Reviewing nanobody variants against the urease accessory protein UreD

The target is UreD, an accessory protein that helps in the maturation of the nickel enzyme urease; the chain used here may be only one domain of it: MTAAGVRATARIGARGDGRGGTSLPVLEGEGPLALRRTRASGSEARVMLVGAMSGPLGGDHFTVEATVAAGARLHVGSAAATIALPGQAKGEARYDVLLDVAAGGELRWLPEQLISAGGSELYVSTRIDLEPGARLVFREEQVLGRVGEEPGRLTSRLTLRIGGRAVLDQELACGPGAPGGWDGPAVLGGHRALGQLVVVRPEFEREPVRARLLGESAALTPLGGAAALVTALAPDALLLRRVLDEALSSLG
The binder is a nanobody of 122 residues, and the starting sequence was: QVQLQESGGGLVQPGGSLTLSCAASGYISLLAIFGWFRQAPGKENEGVAAILRIIGLTTYADSVKGRFTISRDNAKDTVYLRMNSLKPEDTAIYYCASSKGLFSSPANFAYWGQGTQVTVSS

This is the structural model for those sequences.
């Protein structure tokens, strides 16, 4: 008898509170996806994902939804890295992230990294839907295997739509059995951490970001509309985070 | 809406050199792999060289190692193939291709140019 995978959905809804701050009329965790509101300064609300450290497992299906209304400012982080781990005969795990930001809303999505542990199989789908005039800082970081470990199989799709128009649609596949044969540390020249930063600001329409290199293994790329993308590859998670943090700081 | 456009093909004598260019329009990830492929008359399409855009890591077919060099200019969304010491066997239509991300096989290259002819003969 095969063990059943866990299905869980966490939901965050942020709305202006009428006083220049942000209320969270929806803050609903489920099972391993626990949510905790934490202290914030200014008009921002802060939420931490405090879920299980050992998951998703094979066969699990986690969903996190965040909706940010006009006038609201939401920061979402996590307490620790997410570690994808193998499960018995359960098939591929799924982790879905659904982010919706209204015009005049702001989301900062800055979780800790995802670790693709050896033997795991995970599909991550992140869908970001913004109204024109919304603000976003979105970070994702993937670590290919724990120290000294072969990576798991990771597929990650990232989509960004602004005003219904596709601005970014990217799919990455890494690890054993990934399509195309370019997998594992040898292909990446010893770089085991990869990350992306998506920044959307209305100011970029008036003063577009210029494409440029950010050191040896990262770059800044303007996207259509008010969006910019930083893509980085690093030997480890610490250096990756520093590269992404420096890039974000350089955008003001 | 991604489009790839090759240029730089032509007729060259054995031992000569050519540089092919591939300009991309539309968004392509910096985690994408760009490749040059070629198809000689009556033969299967074969991979020639590939480069991982973000860090410049390259691979080459054995038949071209030491003679061909792939490079990129990420600011211009352009990839190059410098071909030296050309031989009649290098005669083919050369295609530029790109993956959407970390994919490298011909089956996983999502975007393809229309090709440019390289002819090596005396």
């Amino acid at each position: 008898m095969t063990a059943a995978g866990v299905r869980a959905t966490a939901r965050i809804g942020a709305r202006g509170d009428g006083r220049g701050g942000t209320s969270l009329p929806v803050l609903e965790g489920e099972g391993p996806l626990a949510l905790r509101r934490t202290r914030a300064s200014g008009s921002e609300a802060r939420v931490m994902l405090v879920g299980a450290m050992s998951g998703p497992l094979g066969g699990d299906h986690f969903t996190v939804e965040a909706t940010v209304a006009a006038g609201a400012r939401l920061h979402v982080g996590s307490a620790a890295a997410t570690i994808a781990l193998p499960g018995q005969a359960k098939g591929e795990a799924r982790y879905d992230v659904l982010l919706d930001v209204a015009a005049g809303g702001e989301l900062r999505w800055l979780p800790e990294q995802l670790i693709s542990a050896g033997g795991s199989e995970l599909y991550v789908s992140t869908r970001i839907d913004l109204e024109p005039g919304a603000r976003l800082v979105f970070r994702e970081e993937q670590v290919l295997g724990r120290v000294g470990e072969e990576p798991g199989r990771l597929t990650s799709r990232l989509t960004l739509r602004i005003g219904g128009r596709a601005v970014l649609d990217q799919e990455l596949a890494c690890g054993p059995g990934a399509p195309g044969g370019w997998d594992g540390p040898a292909v990446l020249g010893g770089h085991r951490a990869l990350g992306q930063l998506v920044v959307v600001r209305p100011e970029f329409e008036r003063e577009p970001v210029r494409a440029r290199l950010l050191g040896e293994s990262a770059a800044l790329t303007p996207l259509g509309g008010a969006a910019a993308l930083v893509t980085a590859l690093a030997p480890d998670a610490l250096l990756l985070r520093r590269v992404l943090d420096e890039a974000l700081s350089s955008l003001g | 809406q991604v489009q790839l456009q090759e240029s730089g093909g032509g007729l060259v004598q054995p031992g000569g050199s050519l540089t092919l260019s591939c300009a991309a329009s539309g968004y392509i990830s910096l985690l994408a792999i760009f490749g040059w492929f070629r198809q000689a008359p009556g033969k299967e399409n074969e991979g020639v060289a590939a480069i991982l855009r973000i860090i410049g890591l390259t691979t080459y077919a054995d038949s071209v190692k030491g003679r061909f060099t792939i490079s990129r200019d990420n600011a211009k969304d352009t990839v190059y193939l410098r071909m030296n010491s050309l031989k009649p066997e290098d005669t083919a239509i050369y295609y530029c291709a790109s993956s959407k991300g970390l994919f490298s096989s011909p089956a996983n290259f999502a975007y393809w140019g229309q090709g440019t002819q390289v002819t090596v003969s005396s």

Every structure, contact and ranking described here came from computation, and nothing was measured at the bench. Whether any of these designs really binds is unknown. Residues are numbered sequentially along each chain shown, not by an antibody scheme.

The target site is a mostly greasy surface with polar edges. Its strands supply L144, L168, L172, L194, L229 and L233, along with the polar or charged D169, Q170, E171, R192, Q196 and T231. A short helix, P185 to L188, lies alongside, and loops carrying P176, G177, A178, W182, D183, G184, E216 and S217 border the rest. On the nanobody, the first binding loop (CDR1) covers roughly positions 27 to 33, the second (CDR2) 50 to 59, and the third (CDR3) 97 to 109. The starting design had no reliable modelled placement on the target, so its contacts could not be described. It served as the first reference.

The first variant changed Y to K at position 27, at the beginning of CDR1. Computed binding went down, and the starting design stayed the reference. Neither version had a trustworthy placement, so contacts cannot explain the drop. What can be said is that an aromatic ring was exchanged for a flexible, positively charged chain.

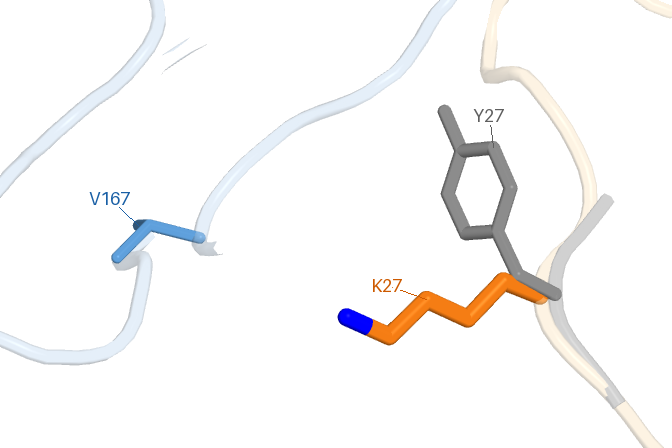
Y to K at position 27, with the old side chain in gray, the new one in orange and the target's V167 in blue. Dashes in these pictures mark polar contacts in a single prediction; the discussion ignores those that don't recur across predictions.

The next variant made three replacements: L to F at position 31 in CDR1, S to T at position 104 and S to G at position 105, both in CDR3. It was predicted to improve binding and became the new reference. The model now gave a usable placement. F31 lay against the target's L172, L194, Q196, T231, A232 and L233. T104 paired backbone to backbone with A173, touched C174, and used its side chain to hydrogen-bond the backbone of G175. G105 made only slight contact with G175 and D183. The broad ring of F31 probably suits this greasy patch, but the three replacements arrived together and the gain cannot be divided among them.

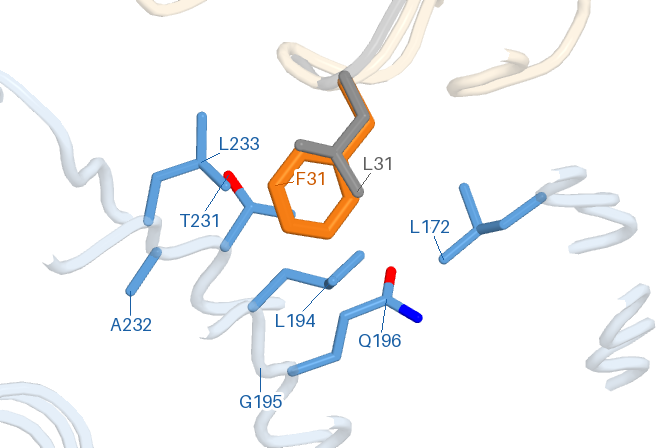
L to F at position 31, beside the target's L172, L194, G195, Q196, T231, A232 and L233.

Two isoleucines came next: F to I at position 31 and L to I at position 102, in CDR3. The modelled interaction became much weaker, and the reference was kept. In the reference, F31 covered the patch from L172 to L233, while L102 paired through its backbone with A173 and rested on C174, L188 and L194. No dependable contacts remained for either residue in the variant. Both new side chains are still greasy, so loss of hydrophobic character is not the explanation, and this pair alone does not show which replacement did the harm.

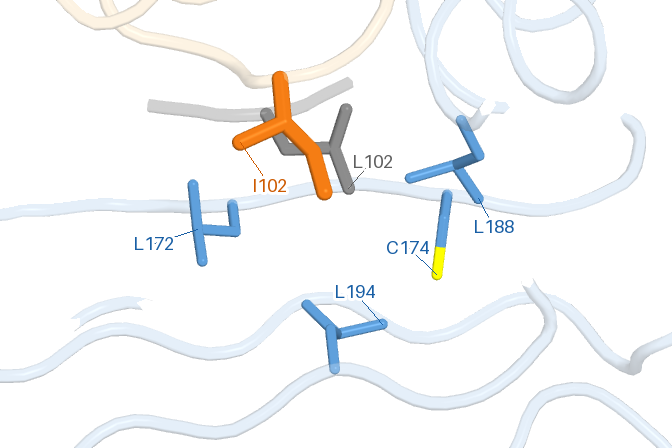
L to I at position 102, with the target's L172, C174, L188 and L194.

L to R at position 102 was then tried alone, and it was expected to reduce affinity by a large margin. The reference did not change. L102 had sat against C174, L188 and L194, with its backbone bonded to A173; with R102 the model no longer settled on a placement. A likely reason is charge: arginine would have to bring a positive group into a pocket lined with leucines.

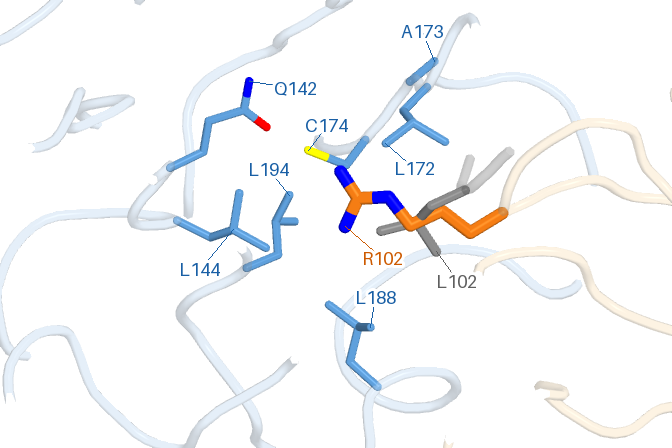
L to R at position 102, with the target's Q142, L144, L172, A173, C174, L188 and L194.

Three replacements in CDR1 followed: Y to T at position 27, S to Y at position 29 and F to P at position 31. Predicted binding was worse, and the variant was set aside. In the reference, Y27 lay on L168, T221 and L223, S29 hydrogen-bonded to Q170, and F31 covered its usual patch. None of these contacts could be relied on afterwards. Two aromatic rings were lost from places where they had been touching the target, which may account for the decline, though the three changes cannot be judged separately.

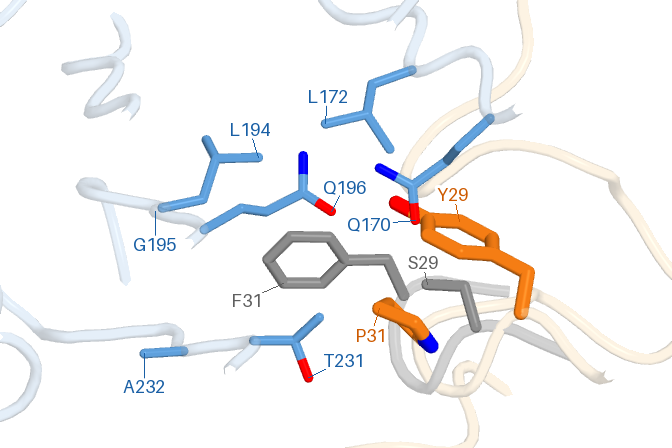
F to P at position 31 and S to Y at position 29, near the target's Q170, L172, L194, G195, Q196, T231 and A232.

Another triple variant combined L to I at position 52 in CDR2 with L to A at position 102 and G to L at position 105 in CDR3. Its computed binding fell, and the reference stood. L52 had touched V187, L188 and L233 only lightly, and G105 had grazed G175 and D183, whereas L102 was well seated against C174, L188 and L194. The variant had no confident placement. Alanine's small side chain would fill less of the space between those leucines, a plausible contribution, but the other two replacements may have mattered as well.

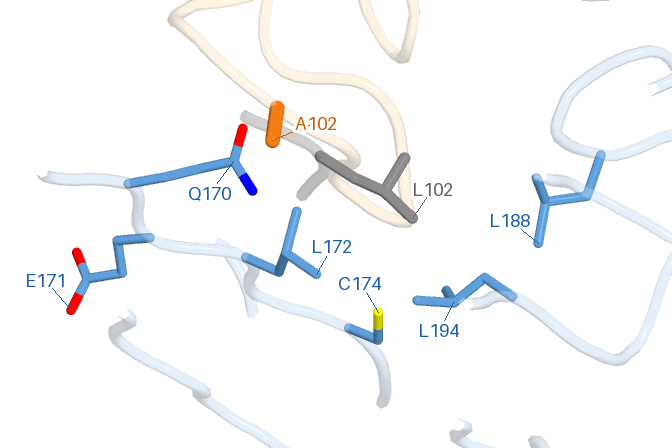
L to A at position 102, with the target's Q170, E171, L172, C174, L188 and L194.

L to I at position 102 was next made alone, with F31 left in place. This was predicted to improve binding, and the variant became the reference. I102 kept its backbone bond to A173 and its contact with L188, but no longer registered against C174 or L194; elsewhere, F31 gained contact with Q170. Those changes do not clearly explain the gain, since I102 itself touched less. The comparison with the earlier isoleucine pair is more informative. The two variants differed only at position 31, so the large predicted loss there can be traced to replacing F31, at least when I102 is present.

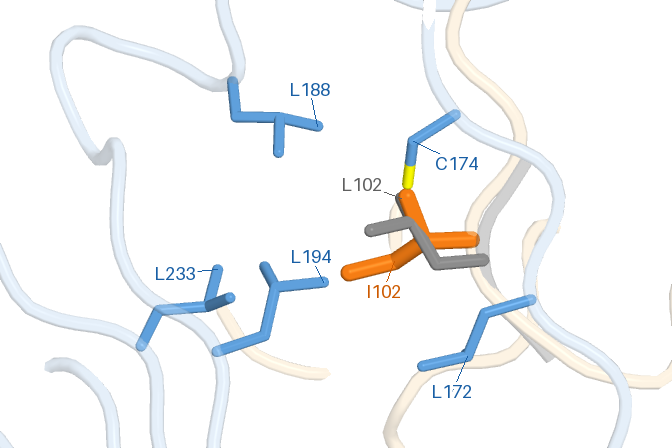
L to I at position 102, with the target's L172, C174, L188, L194 and L233.

I to D at position 102 came next. The modelled interaction weakened greatly, and I102 was retained. I102 had rested on L188 while its backbone bonded to A173, and neither contact survived in a dependable form. An acidic side chain is poorly matched to greasy surroundings, which probably explains the result, just as it may for the basic arginine at the same position.

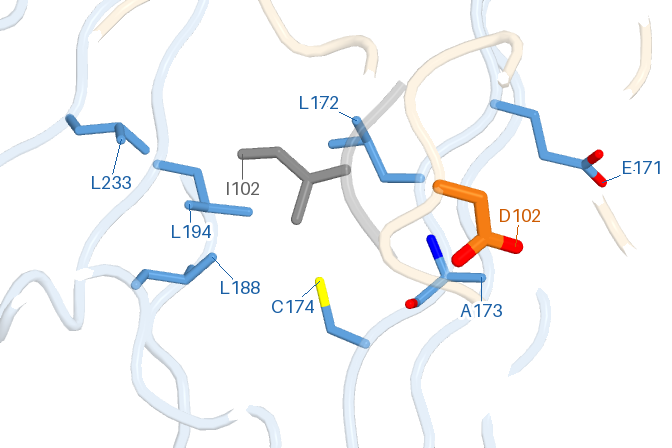
I to D at position 102, near the target's E171, L172, A173, C174, L188, L194 and L233.

A single replacement, T to S at position 104, was expected to reduce affinity sharply, so T104 stayed. In the reference, T104 paired through its backbone with A173, used its side chain to hydrogen-bond the backbone of G175, and touched C174, A186 and L188. Serine retains the hydroxyl group but lacks threonine's methyl group. The lost greasy contact may therefore have counted, although so small a change makes the size of the predicted loss surprising.

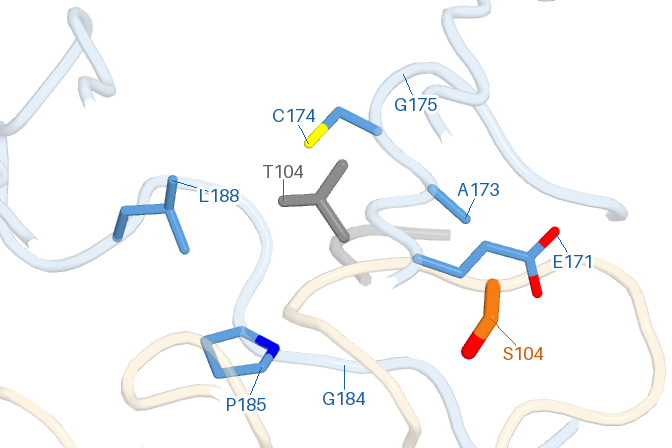
T to S at position 104, near the target's E171, A173, C174, G175, G184, P185 and L188.

The following variant paired Y to R at position 27 with P to L at position 106 in CDR3. Computed binding dropped a long way, and the reference was unchanged. Y27 had lain on L168 and L223, while P106 had only brushed A178 and D183. Exchanging the ring for a charged chain beside two leucines is the likelier source of trouble, but the pair was never separated.

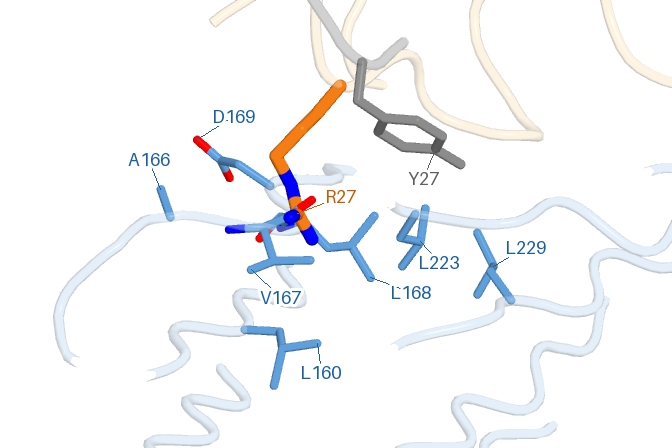
Y to R at position 27, near the target's L160, A166, V167, L168, D169, L223 and L229.

Three loops' worth of contacts were then altered in one variant: F to P at position 31, L to I at position 57 in CDR2 and G to S at position 105. Binding was predicted to be far worse, and none of the three was adopted. F31 had covered Q170, L172, Q196, T231, A232 and L233; L57 had rested on P185 and L188; and G105 had formed a backbone-to-backbone bond with G184. All lost their dependable placement. Proline is smaller than phenylalanine and has no aromatic ring to cover the patch, which fits the result without proving that position 31 was solely responsible.

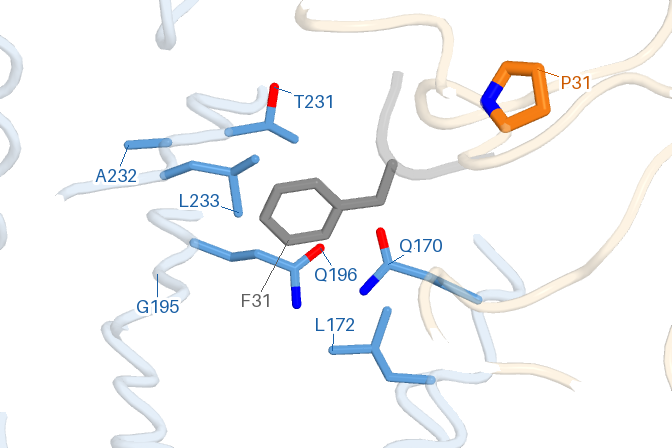
F to P at position 31, near the target's Q170, L172, G195, Q196, T231, A232 and L233.

Another set joined I to L at position 33 in CDR1, I to F at position 55 in CDR2 and N to K at position 108 in CDR3. The predicted interaction was much weaker, and the reference held. I33 had shown no steady contact with the target, I55 had touched S217 and L233, and N108 had come only marginally close to E171 and A173. The bulk of F55 may have been hard to accommodate beside S217, but the contacts do not settle which replacement was to blame.

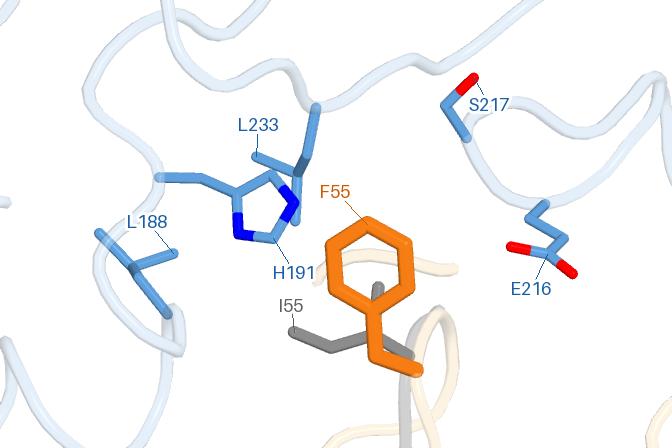
I to F at position 55, with the target's L188, H191, E216, S217 and L233.

Two CDR2 replacements came together next: I to T at position 55 and L to N at position 57. Computed binding went up by a large margin, and this variant became the reference. T55 kept contact with S217 but not L233. N57 gave up P185 and L188, and instead its side chain hydrogen-bonded the backbone of V187. The whole placement also shifted: Y27 gained a hydrogen bond to Q170, L30 reached T231, and K100 moved away from the like-charged R157. Polar side chains may suit this edge of the site better than greasy ones, but the shift and the pairing prevent a finer assignment.

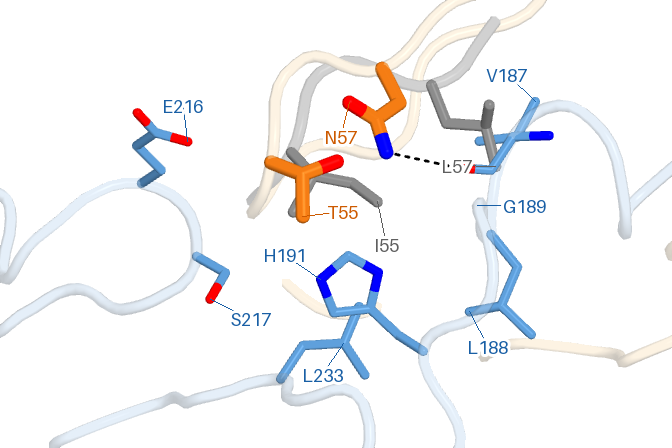
I to T at position 55 and L to N at position 57, with the target's V187, L188, G189, H191, E216, S217 and L233.

L to Y at position 52, in CDR2, was tested alone on that design. It was predicted to impair binding severely, and L52 was kept. L52 had rested on V187, and the variant had no settled placement from which to read a replacement contact. Tyrosine's larger, more polar side chain may not fit the space that leucine occupied.

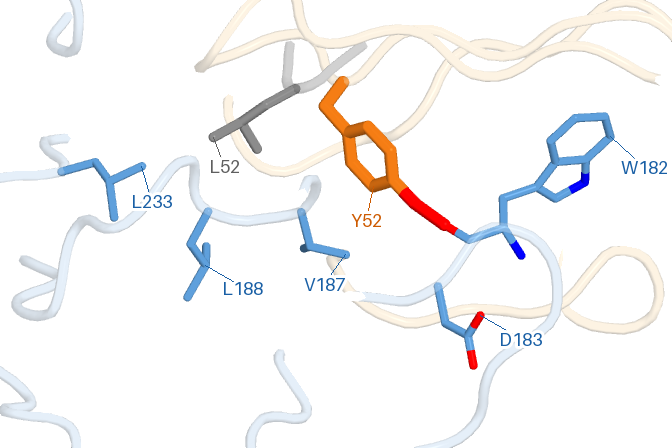
L to Y at position 52, with the target's W182, D183, V187, L188 and L233.

No later variant displaced the design carrying T55 and N57, which was therefore the overall best, ranked far above the start by prediction. It combined F31, T55, N57, I102, T104 and G105: QVQLQESGGGLVQPGGSLTLSCAASGYISLFAIFGWFRQAPGKENEGVAAILRITGNTTYADSVKGRFTISRDNAKDTVYLRMNSLKPEDTAIYYCASSKGIFTGPANFAYWGQGTQVTVSS

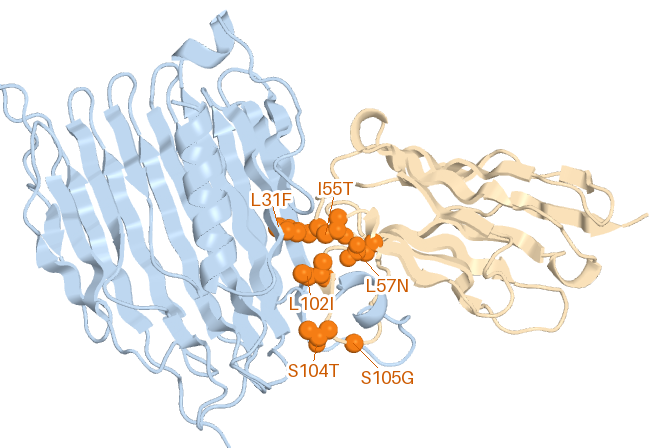
The whole final complex, with the target in pale blue, the binder in pale orange and the side chains that differ from the start as orange spheres.

The predictions favor a binder that covers UreD's leucine-rich strands with greasy side chains and meets the edges with polar groups and backbone bonds. At position 31, they favor phenylalanine over L172, L194, T231, A232 and L233. Isoleucine was costly there, and both variants with proline lost, though always alongside other changes. Position 102 wants a medium-sized greasy side chain near L144, L188 and L194: isoleucine ranked above leucine, while either charge was strongly disfavored. Alanine also appeared in a losing variant, but not alone. Threonine is favored at 104, where even serine ranked far lower.

Tyrosine is the safest choice at 27, where it met L168 and Q170 in the final model; lysine ranked lower by itself, and threonine and arginine did so in combinations. Leucine is favored at 52 against V187, with tyrosine clearly disfavored and isoleucine untested alone. Threonine at 55 and asparagine at 57 are favored as a pair, near S217 and the backbone of V187, but their separate value is unknown. Glycine at 105 belonged to the best design and formed backbone bonds with P176 and G184; leucine and serine there appeared only in losing combinations, so the case for glycine is suggestive.

Other modelled contacts are worth preserving, though they were not tested in isolation: S29 with Q170, K100 in a salt bridge with E171, P106 and A107 bonding through their backbones to A178 and W182, and F37, A50 and T59 around W182. Above all, the predictions advise against placing charge among the leucines or giving up the aromatic ring at 31.